A phenylalanine on the face of a helix is the landmark of this site on a polymerase nucleotidyl transferase domain-containing protein from unclassified Deltaproteobacteria. Beside it lie a strand and, farther along, a nonpolar patch. The binder is a nanobody of 120 residues. All structures and binding effects described here are computed, and none has been measured.

Target sequence: MAPTKIRKIVEKFKVGLRKAGFPPVRVYLFGSHARNEARRDSDIDICLVSREFKRHKERYRSEAVYIAFRTDPSIQLVLADPEEFKSNRLSPLFSRIRKEAIAA

Starting nanobody: QVQLQESGGGLVQAGGSLRLSCAASGRTSLTVLMAWFRQTPGKEREFVAAILPKQNKKLYADSVKGRLTISRGNAKNTVSLQMNVLKPDDTAVYYCAARAKDGERIKLYWGQGTQVTVSS

A model of the two together, with the target as the first chain:
């Protein structure tokens, strides 16, 4: 159960991505906000998943960081292509994200 | 992994100008964005301006648009905030911040702050 404030921030971020012409992305909230353990200075951890991140990932990263920053500076991003997101071997981070993430 | 040091704060009369500087050190090649925030006692930190240094793309809070200018500094791995037509409401501690890659995450790093005081 994500707090109303966090849901509004995430929705504003998704609108910002669309207005900037981002490709379709899946958006997942994870971390302390997804576990309902957040403190007042906790980052808002968001994972973006798109096959477009196989190509031009650094450009998309810079653009997403810019949009996140203008939305709420507490947003911390992870970008993944679908293969990275599903892989248990690439990073324990993605295994953790898949277990706790809330689709947003 | 990134350390930030602000300088250039001080006391100035309303209508005056100051130029703040922020020097980044450590693993500076991982920096995606640098920014300025400000904070008055009892309030949350307020976004002021940001720059993506590689793209020279800038963002400003509405409250400072037209009066404050963020830019890449003269020295390597620095950004500056030119502050013109200062008002008493601009009095605050100004913090430099950076978003930098740390593994798969893009973490936010903070400087220690520099005091700006605008007297009427």
């Amino acid at each position: 159960m994500a707090p109303t404030k966090i849901r509004k921030i995430v929705e504003k971020f998704k609108v910002g991505l669309r207005k900037a012409g981002f490709p379709p992305v899946r958006v997942y909230l994870f971390g302390s906000h997804a576990r309902n353990e957040a403190r007042r200075d906790s980052d808002i951890d968001i994972c973006l998943v798109s096959r477009e991140f196989k190509r031009h990932k650094e450009r998309y990263r810079s653009e997403a960081v810019y949009i996140a920053f203008r939305t709420d500076p507490s947003i911390q991003l992870v970008l993944a292509d679908p293969e990275e997101f599903k892989s248990n071997r690439l990073s324990p981070l993605f295994s953790r994200i898949r277990k706790e993430a809330i689709a947003a | 992994q990134v350390q930030l040091q602000e300088s250039g704060g001080g006391l100035v009369q309303a209508g005056g100008s100051l130029r703040l500087s922020c020097a980044a050190s450590g693993r500076t090649s991982l920096t995606v964005l640098m920014a300025w925030f400000r904070q008055t006692p009892g309030k949350e930190r307020e976004f002021v301006a940001a720059i993506l240094p590689k793209q020279n793309k800038k963002l400003y809070a509405d409250s400072v648009k037209g009066r404050l200018t963020i830019s890449r500094g003269n020295a390597k791995n620095t950004v500056s905030l030119q502050m013109n037509v200062l008002k008493p409401d601009d009095t605050a501690v100004y913090y430099c911040a950076a978003r930098a890659k740390d593994g798969e995450r893009i973490k936010l790093y903070w400087g220690q702050g520099t005091q700006v005081t605008v007297s009427s």

Numbering runs sequentially along each chain, without an antibody scheme. At the start, the binder surrounds that phenylalanine, Phe69, with Leu33, Ala35, Phe37, Phe47, Ala50 and Arg99. Its CDR2 loop covers target Tyr66, while CDR3 follows the strand through target Leu77. Each round makes substitutions in the binder and compares the result with the reference, the best design so far.

## Round 1

Problem: Is Lys57Arg + Lys101Leu predicted to be harmful or helpful?

Solution: Neither, apparently, so the reference stays. In CDR2, Arg57 keeps the contact with target Tyr66 and adds a salt bridge to Glu63. In CDR3, Leu101 gives up the lysine's bridge to target Glu58 but no longer holds a positive charge beside Arg61. Binder Lys54 takes over the bridge. The gains and losses may simply cancel.

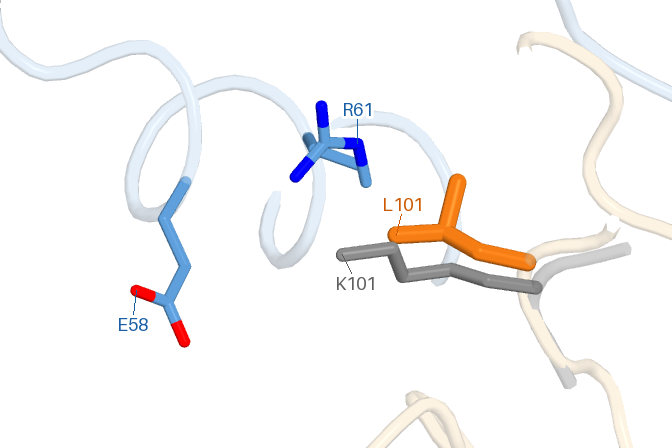
Lys101Leu beside target Glu58 and Arg61, with the old side chain gray, the new one orange and target residues blue. In every panel, a dashed line is a polar contact in that particular model; only those that persist from model to model count as bonds in the text.

## Round 2

Problem: Is predicted binding gained or reduced with Glu104Tyr + Lys107Arg?

Solution: Gained, by a wide margin, and this becomes the reference. Both positions are in CDR3. Glu104 touched only target Leu93, whereas the tyrosine spreads across Leu90, Ser91 and Phe94. A ring plausibly suits this largely nonpolar patch better than a carboxylate. Residue 107 only grazes target Gln76 before and after, so the contacts point to the tyrosine, though the pair is tested together.

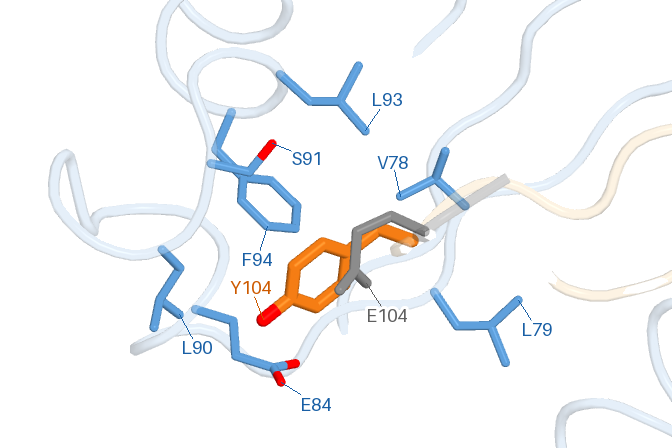
Glu104Tyr among target Leu90, Ser91, Leu93 and Phe94.

## Round 3

Problem: With Val32Ile + Lys101Leu, does the modelled binder become less sticky toward the target?

Solution: No, it becomes stickier, and both substitutions enter the reference. In CDR1, Ile32 keeps the valine's contacts with target Ser62 and Val65, and its extra carbon brings Arg61 within reach. Leu101 also rests against Arg61, while binder Lys54 again picks up target Glu58. An arginine's stem is hydrocarbon, so both nonpolar side chains may benefit from lying along it.

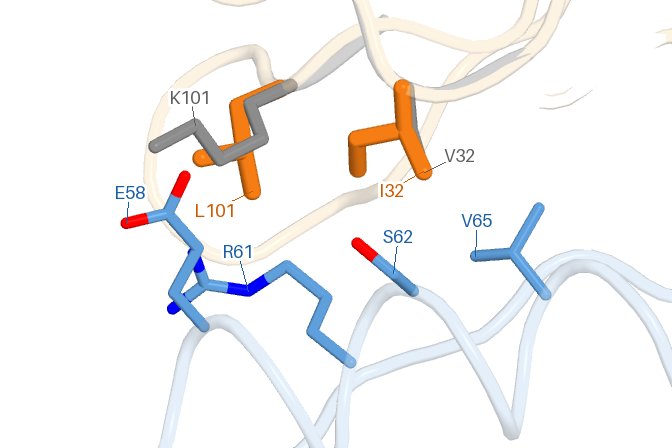
Val32Ile + Lys101Leu with target Glu58, Arg61, Ser62 and Val65.

## Round 4

Problem: Does Ile32Met + Leu59Val compromise predicted binding relative to the reference?

Solution: Yes, severely, and the pair is dropped. Met32 touches the same target residues as the isoleucine, though it is more flexible. In CDR2, the shorter Val59 keeps target Tyr66 and Arg70 but loses Phe69. Hydrogen bonds from binder Gln55 to target Ser62 and from the binder's Lys58 backbone to Tyr66 also vanish, suggesting a less well seated loop.

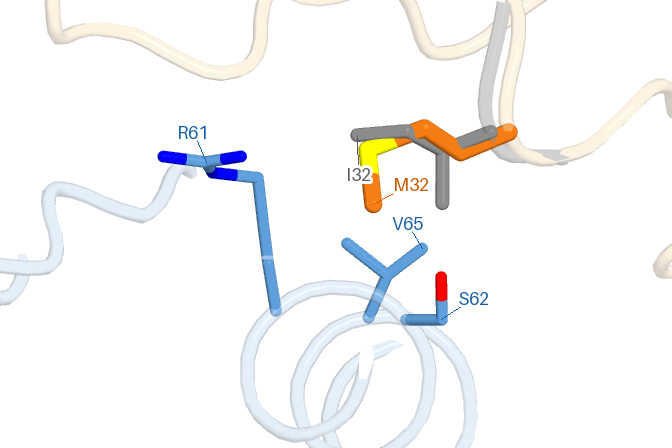
Ile32Met against target Arg61, Ser62 and Val65.

## Round 5

Problem: What would you expect if Tyr104Gly + Arg105Ile were applied to the binder and modelled against the target?

Solution: Expect weaker binding, likely, so the reference holds. Glycine has no side chain to replace the ring on target Leu90, Ser91 and Phe94. Next door in CDR3, Ile105 trades the arginine's salt bridge to target Asp45 for wider packing, on Gln76 and Val78 as well as Leu93. This round alone cannot separate the two effects.

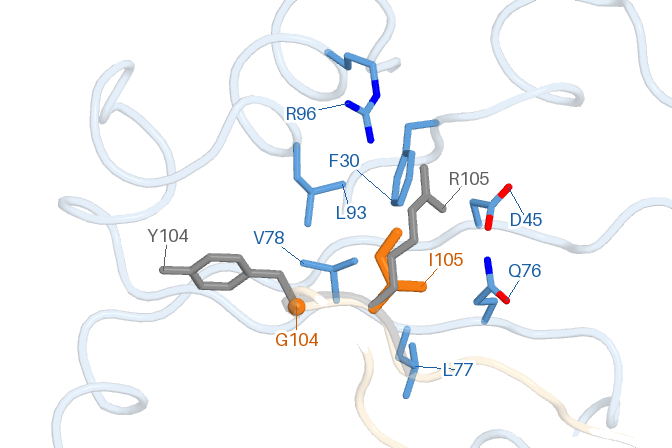
Tyr104Gly + Arg105Ile near target Asp45, Gln76, Val78 and Leu93.

## Round 6

Problem: Is Leu33Tyr + Arg99Tyr harmful or helpful in the prediction?

Solution: Very harmful, apparently, and neither is kept. In CDR1, Tyr33 leaves target Phe69 for Arg61 and Ser62, and hydrogen-bonds to Glu58. Binder Ile32 loses target Arg61 and Val65, as though crowded out. In CDR3, Arg99 bonded to the target backbone at both Pro73 and Ile75, but the tyrosine keeps only Ile75. New contacts may not repay the disruption of existing ones.

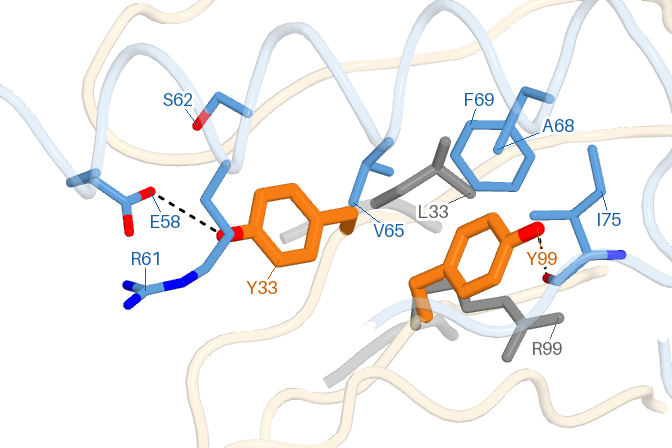
Leu33Tyr + Arg99Tyr with target Glu58, Arg61, Val65, Phe69 and Ile75.

## Round 7

Problem: Is computed binding gained or reduced with Leu33Thr + Arg107Met?

Solution: Sharply reduced, leaving the reference in place. The leucine spanned target Val65 and Phe69, while the smaller, more polar threonine reaches only Phe69. Met107 is as marginal to target Gln76 as the arginine was. Poorer filling at position 33 is the likelier cause.

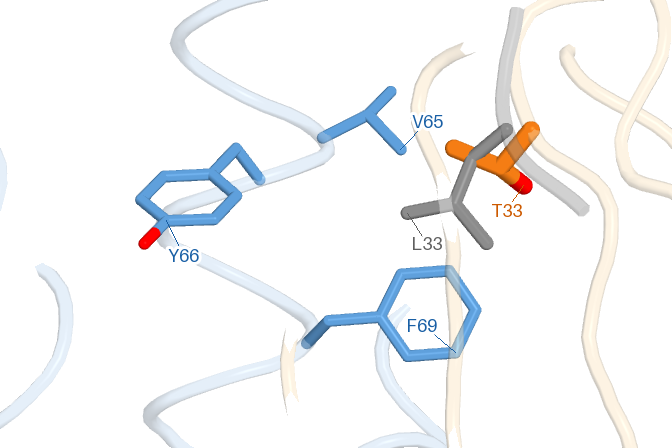
Leu33Thr beside target Val65, Tyr66 and Phe69.

## Round 8

Problem: With Arg105Ile alone, is the binder predicted to become less sticky?

Solution: No, stickier, and this is the new reference. The arginine bridged to target Asp45 but also sat near the positive Arg96. Isoleucine gives up both interactions and packs against Gln76, Val78 and Leu93, so nonpolar fit appears worth more here than a salt bridge beside a like charge. This also traces the loss in round 5 to Tyr104Gly.

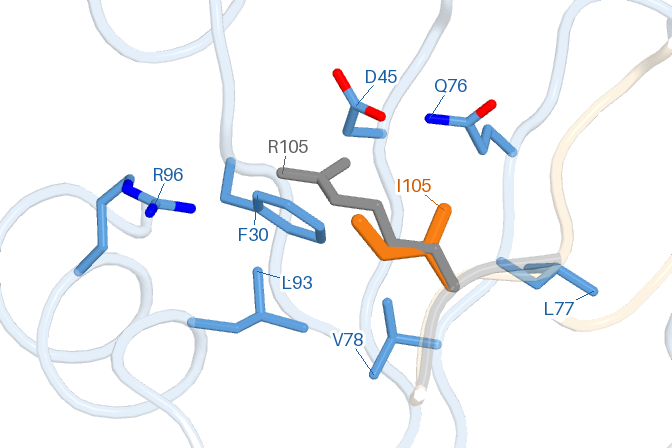
Arg105Ile among target Asp45, Gln76, Val78, Leu93 and Arg96.

## Round 9

Problem: Does Leu101Val + Tyr104Arg compromise modelled binding?

Solution: Yes, it does, and the reference is unchanged. Val101 still touches target Arg61. Arg104 forms a salt bridge with target Glu84 and touches Leu93 and Phe94, but it loses Leu90 and Ser91 and approaches the target's positive Lys57. Charge seems a poor exchange for the ring, although the valine may contribute.

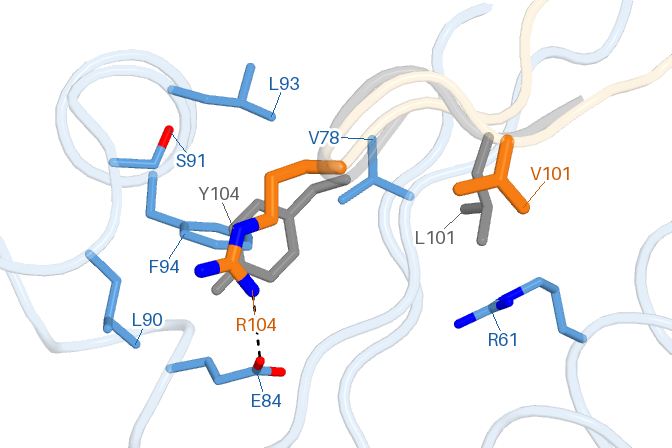
Leu101Val + Tyr104Arg with target Arg61, Glu84, Leu90, Leu93 and Phe94.

## Round 10

Problem: What would you expect from modelling Arg99Phe + Ile106Gln against the target?

Solution: Expect much weaker binding, so the pair is discarded. Phe99 still packs against target Val65 and Phe69 but cannot hydrogen-bond to the backbone of Pro73 and Ile75. In CDR3, Gln106 keeps the isoleucine's contacts, including the main-chain bond to target Leu77, yet puts a polar amide beside Val65 and Leu77. Either mismatch could be costly.

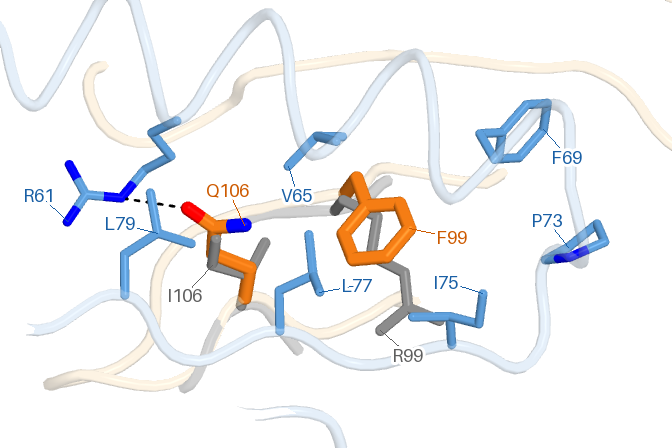
Arg99Phe + Ile106Gln near target Val65, Phe69, Pro73, Ile75 and Leu77.

## Round 11

Problem: Is Leu33Phe + Lys57Leu predicted to harm or help?

Solution: To harm, and badly, so the reference stands. Phe33 touches target Val65 and Phe69 as the leucine did, but binder Ala35 loses Phe69, perhaps because the ring is too bulky. Leu57 lacks the lysine's steady contact with target Tyr66. The salt bridge from binder Glu44 to target Arg40 also breaks, hinting at a wider shift.

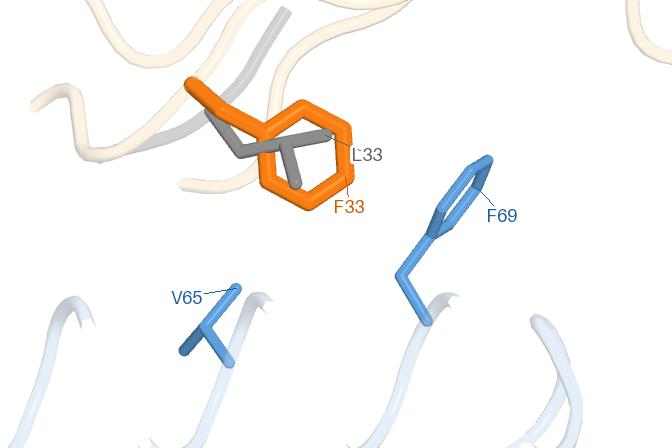
Leu33Phe against target Val65 and Phe69.

## Round 12

Problem: Is predicted binding gained or reduced with Leu59Phe + Tyr104Phe?

Solution: Neither; it is about the same, and the reference is retained. Phe59 covers target Tyr66, Phe69 and Arg70, as the leucine did. Phe104 keeps target Leu90, Ser91 and Phe94 and adds Glu84, suggesting that the tyrosine's hydroxyl is dispensable. The bond from the binder's Lys58 backbone to target Tyr66 disappears here too, so its loss need not mean a weaker design.

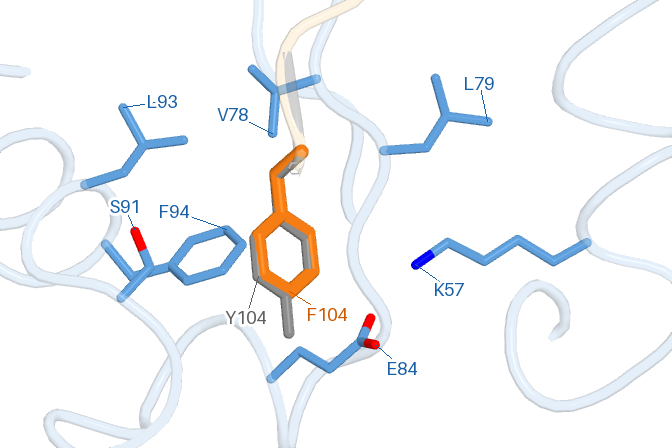
Tyr104Phe among target Glu84, Ser91, Leu93 and Phe94.

## Round 13

Problem: With Ile32Thr + Arg99Glu, does the modelled binder become less sticky?

Solution: Yes, far less, and neither is adopted. Thr32 only brushes target Arg61 and Val65, where the isoleucine packed. Glu99 stays against target Val65 and Phe69 but loses Gln76 and both bonds to the backbone. Arginine can donate hydrogen bonds to backbone carbonyls, which a carboxylate cannot do.

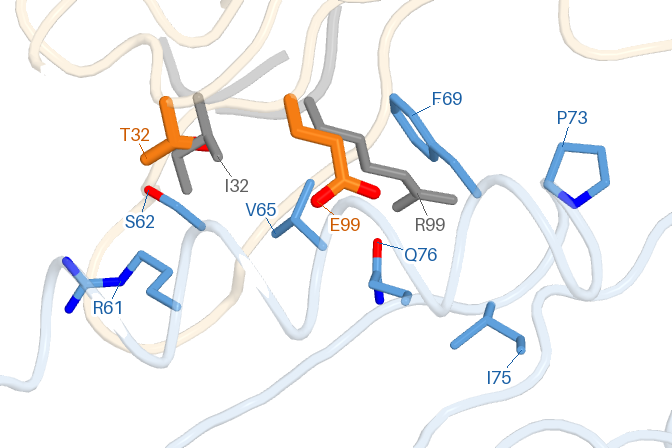
Ile32Thr + Arg99Glu with target Arg61, Val65, Phe69, Pro73 and Ile75.

## Round 14

Problem: Does Leu59Val + Arg99Glu compromise computed binding relative to the reference?

Solution: Yes, heavily, and the pair is set aside. Glu99 again forfeits the bonds to target Pro73 and Ile75. Val59 touches only target Tyr66, losing Phe69 and Arg70. Each substitution has now appeared in two much weaker designs, which casts suspicion on both without isolating either.

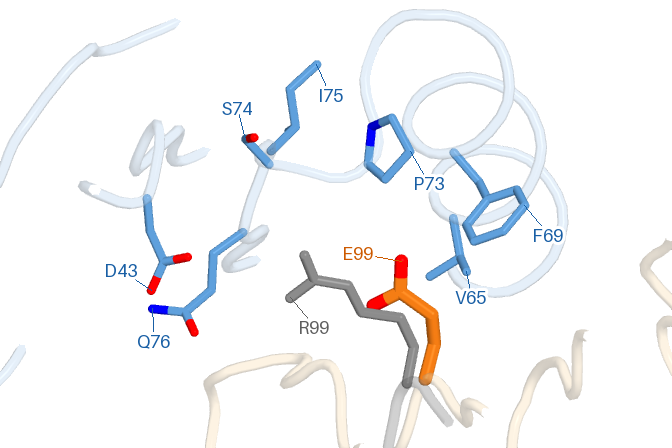
Arg99Glu near target Val65, Phe69, Pro73, Ile75 and Gln76.

## Round 15

Problem: What would you expect the model to show for Arg99Ile + Tyr104Val?

Solution: Expect weaker binding, likely, with the reference staying put. Ile99 preserves the packing on target Val65 and Phe69 but offers the backbone no hydrogen bond. Val104 touches target Val78, Leu90 and Ser91 but misses Phe94. Nonpolar character alone seems insufficient for this pair of positions.

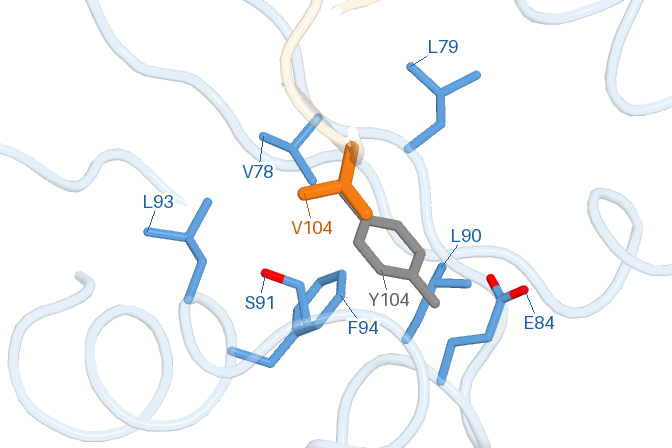
Tyr104Val beside target Val78, Leu90, Ser91 and Phe94.

## Round 16

Problem: Is Leu52Arg + Arg99His harmful or helpful to predicted binding?

Solution: Harmful, apparently, so neither is carried forward. In CDR2, the leucine packed against target Ser62 and Tyr66. Arg52 keeps Tyr66, hydrogen-bonds to Ser62 and bridges to Glu63. The shorter His99 bonds to target Pro73 but misses Ile75, and binder Leu59 and Ile105 lose target Phe69 and Leu93, respectively. The added polar contacts seem not to offset these losses.

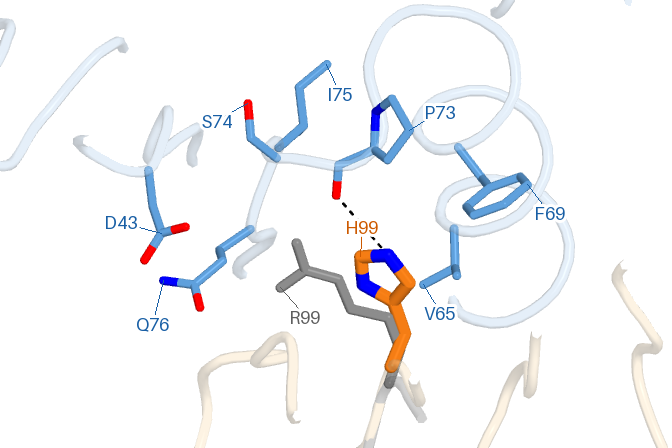
Arg99His near target Phe69, Pro73, Ile75 and Gln76.

## Round 17

Problem: Is modelled binding gained or reduced with Arg107Thr?

Solution: Neither; it is essentially unchanged, and the reference keeps its arginine. Both side chains merely skim target Gln76. This tolerance supports the inference that positions 104 and 33 drive the results of rounds 2 and 7, respectively.

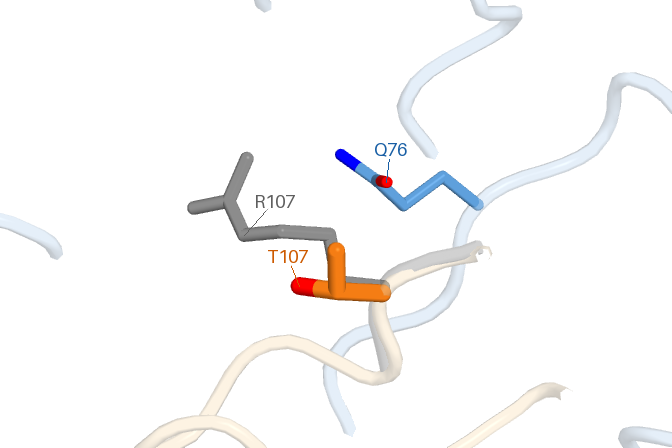
Arg107Thr beside target Gln76.

## What this target wants

The best design overall comes from round 8 and carries Val32Ile + Lys101Leu + Glu104Tyr + Arg105Ile + Lys107Arg. It is predicted to bind far better than the start, and its modelled interface is confident.

Final nanobody: QVQLQESGGGLVQAGGSLRLSCAASGRTSLTILMAWFRQTPGKEREFVAAILPKQNKKLYADSVKGRLTISRGNAKNTVSLQMNVLKPDDTAVYYCAARALDGYIIRLYWGQGTQVTVSS

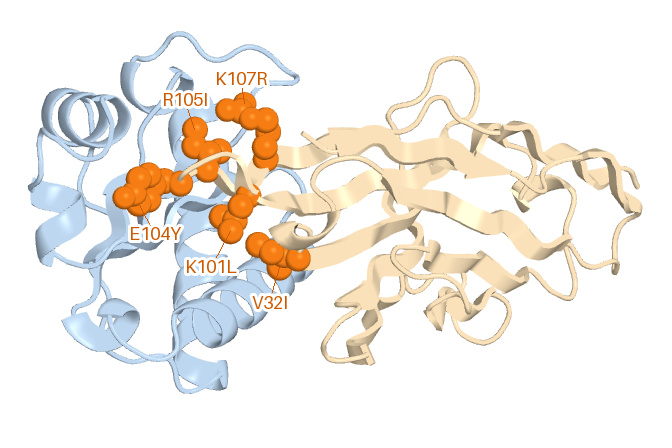
The whole final complex, with the target pale blue, the binder pale orange and the side chains that differ from the start as orange spheres.

Along the target helix, the predictions favor closely fitted nonpolar side chains. Binder Leu33 spans target Val65 and Phe69, and every design with a larger or smaller residue there fares much worse. Binder Ile32 and Leu101 suit target Arg61, while position 59 appears to need leucine or phenylalanine to cover Tyr66, Phe69 and Arg70. Binder Ala35, Phe37, Phe47 and Ala50 complete the enclosure of Phe69 but are never varied.

Near the strand, the predictions favor binder Arg99, which combines packing with hydrogen bonds to the target backbone at Pro73 and Ile75. No design replacing it keeps up, though each also carries a second substitution. Binder Ile106 pairs with target Leu77 through the main chain. Beyond it, the target appears to want an aromatic ring at binder position 104 for Leu90, Ser91 and Phe94, and isoleucine at 105 for Val78 and Leu93. Position 107 seems to matter little.

The predictions argue against crowding position 33, shortening 59, placing a small or charged residue at 104, giving up Arg99, and trading nonpolar packing for an extra salt bridge.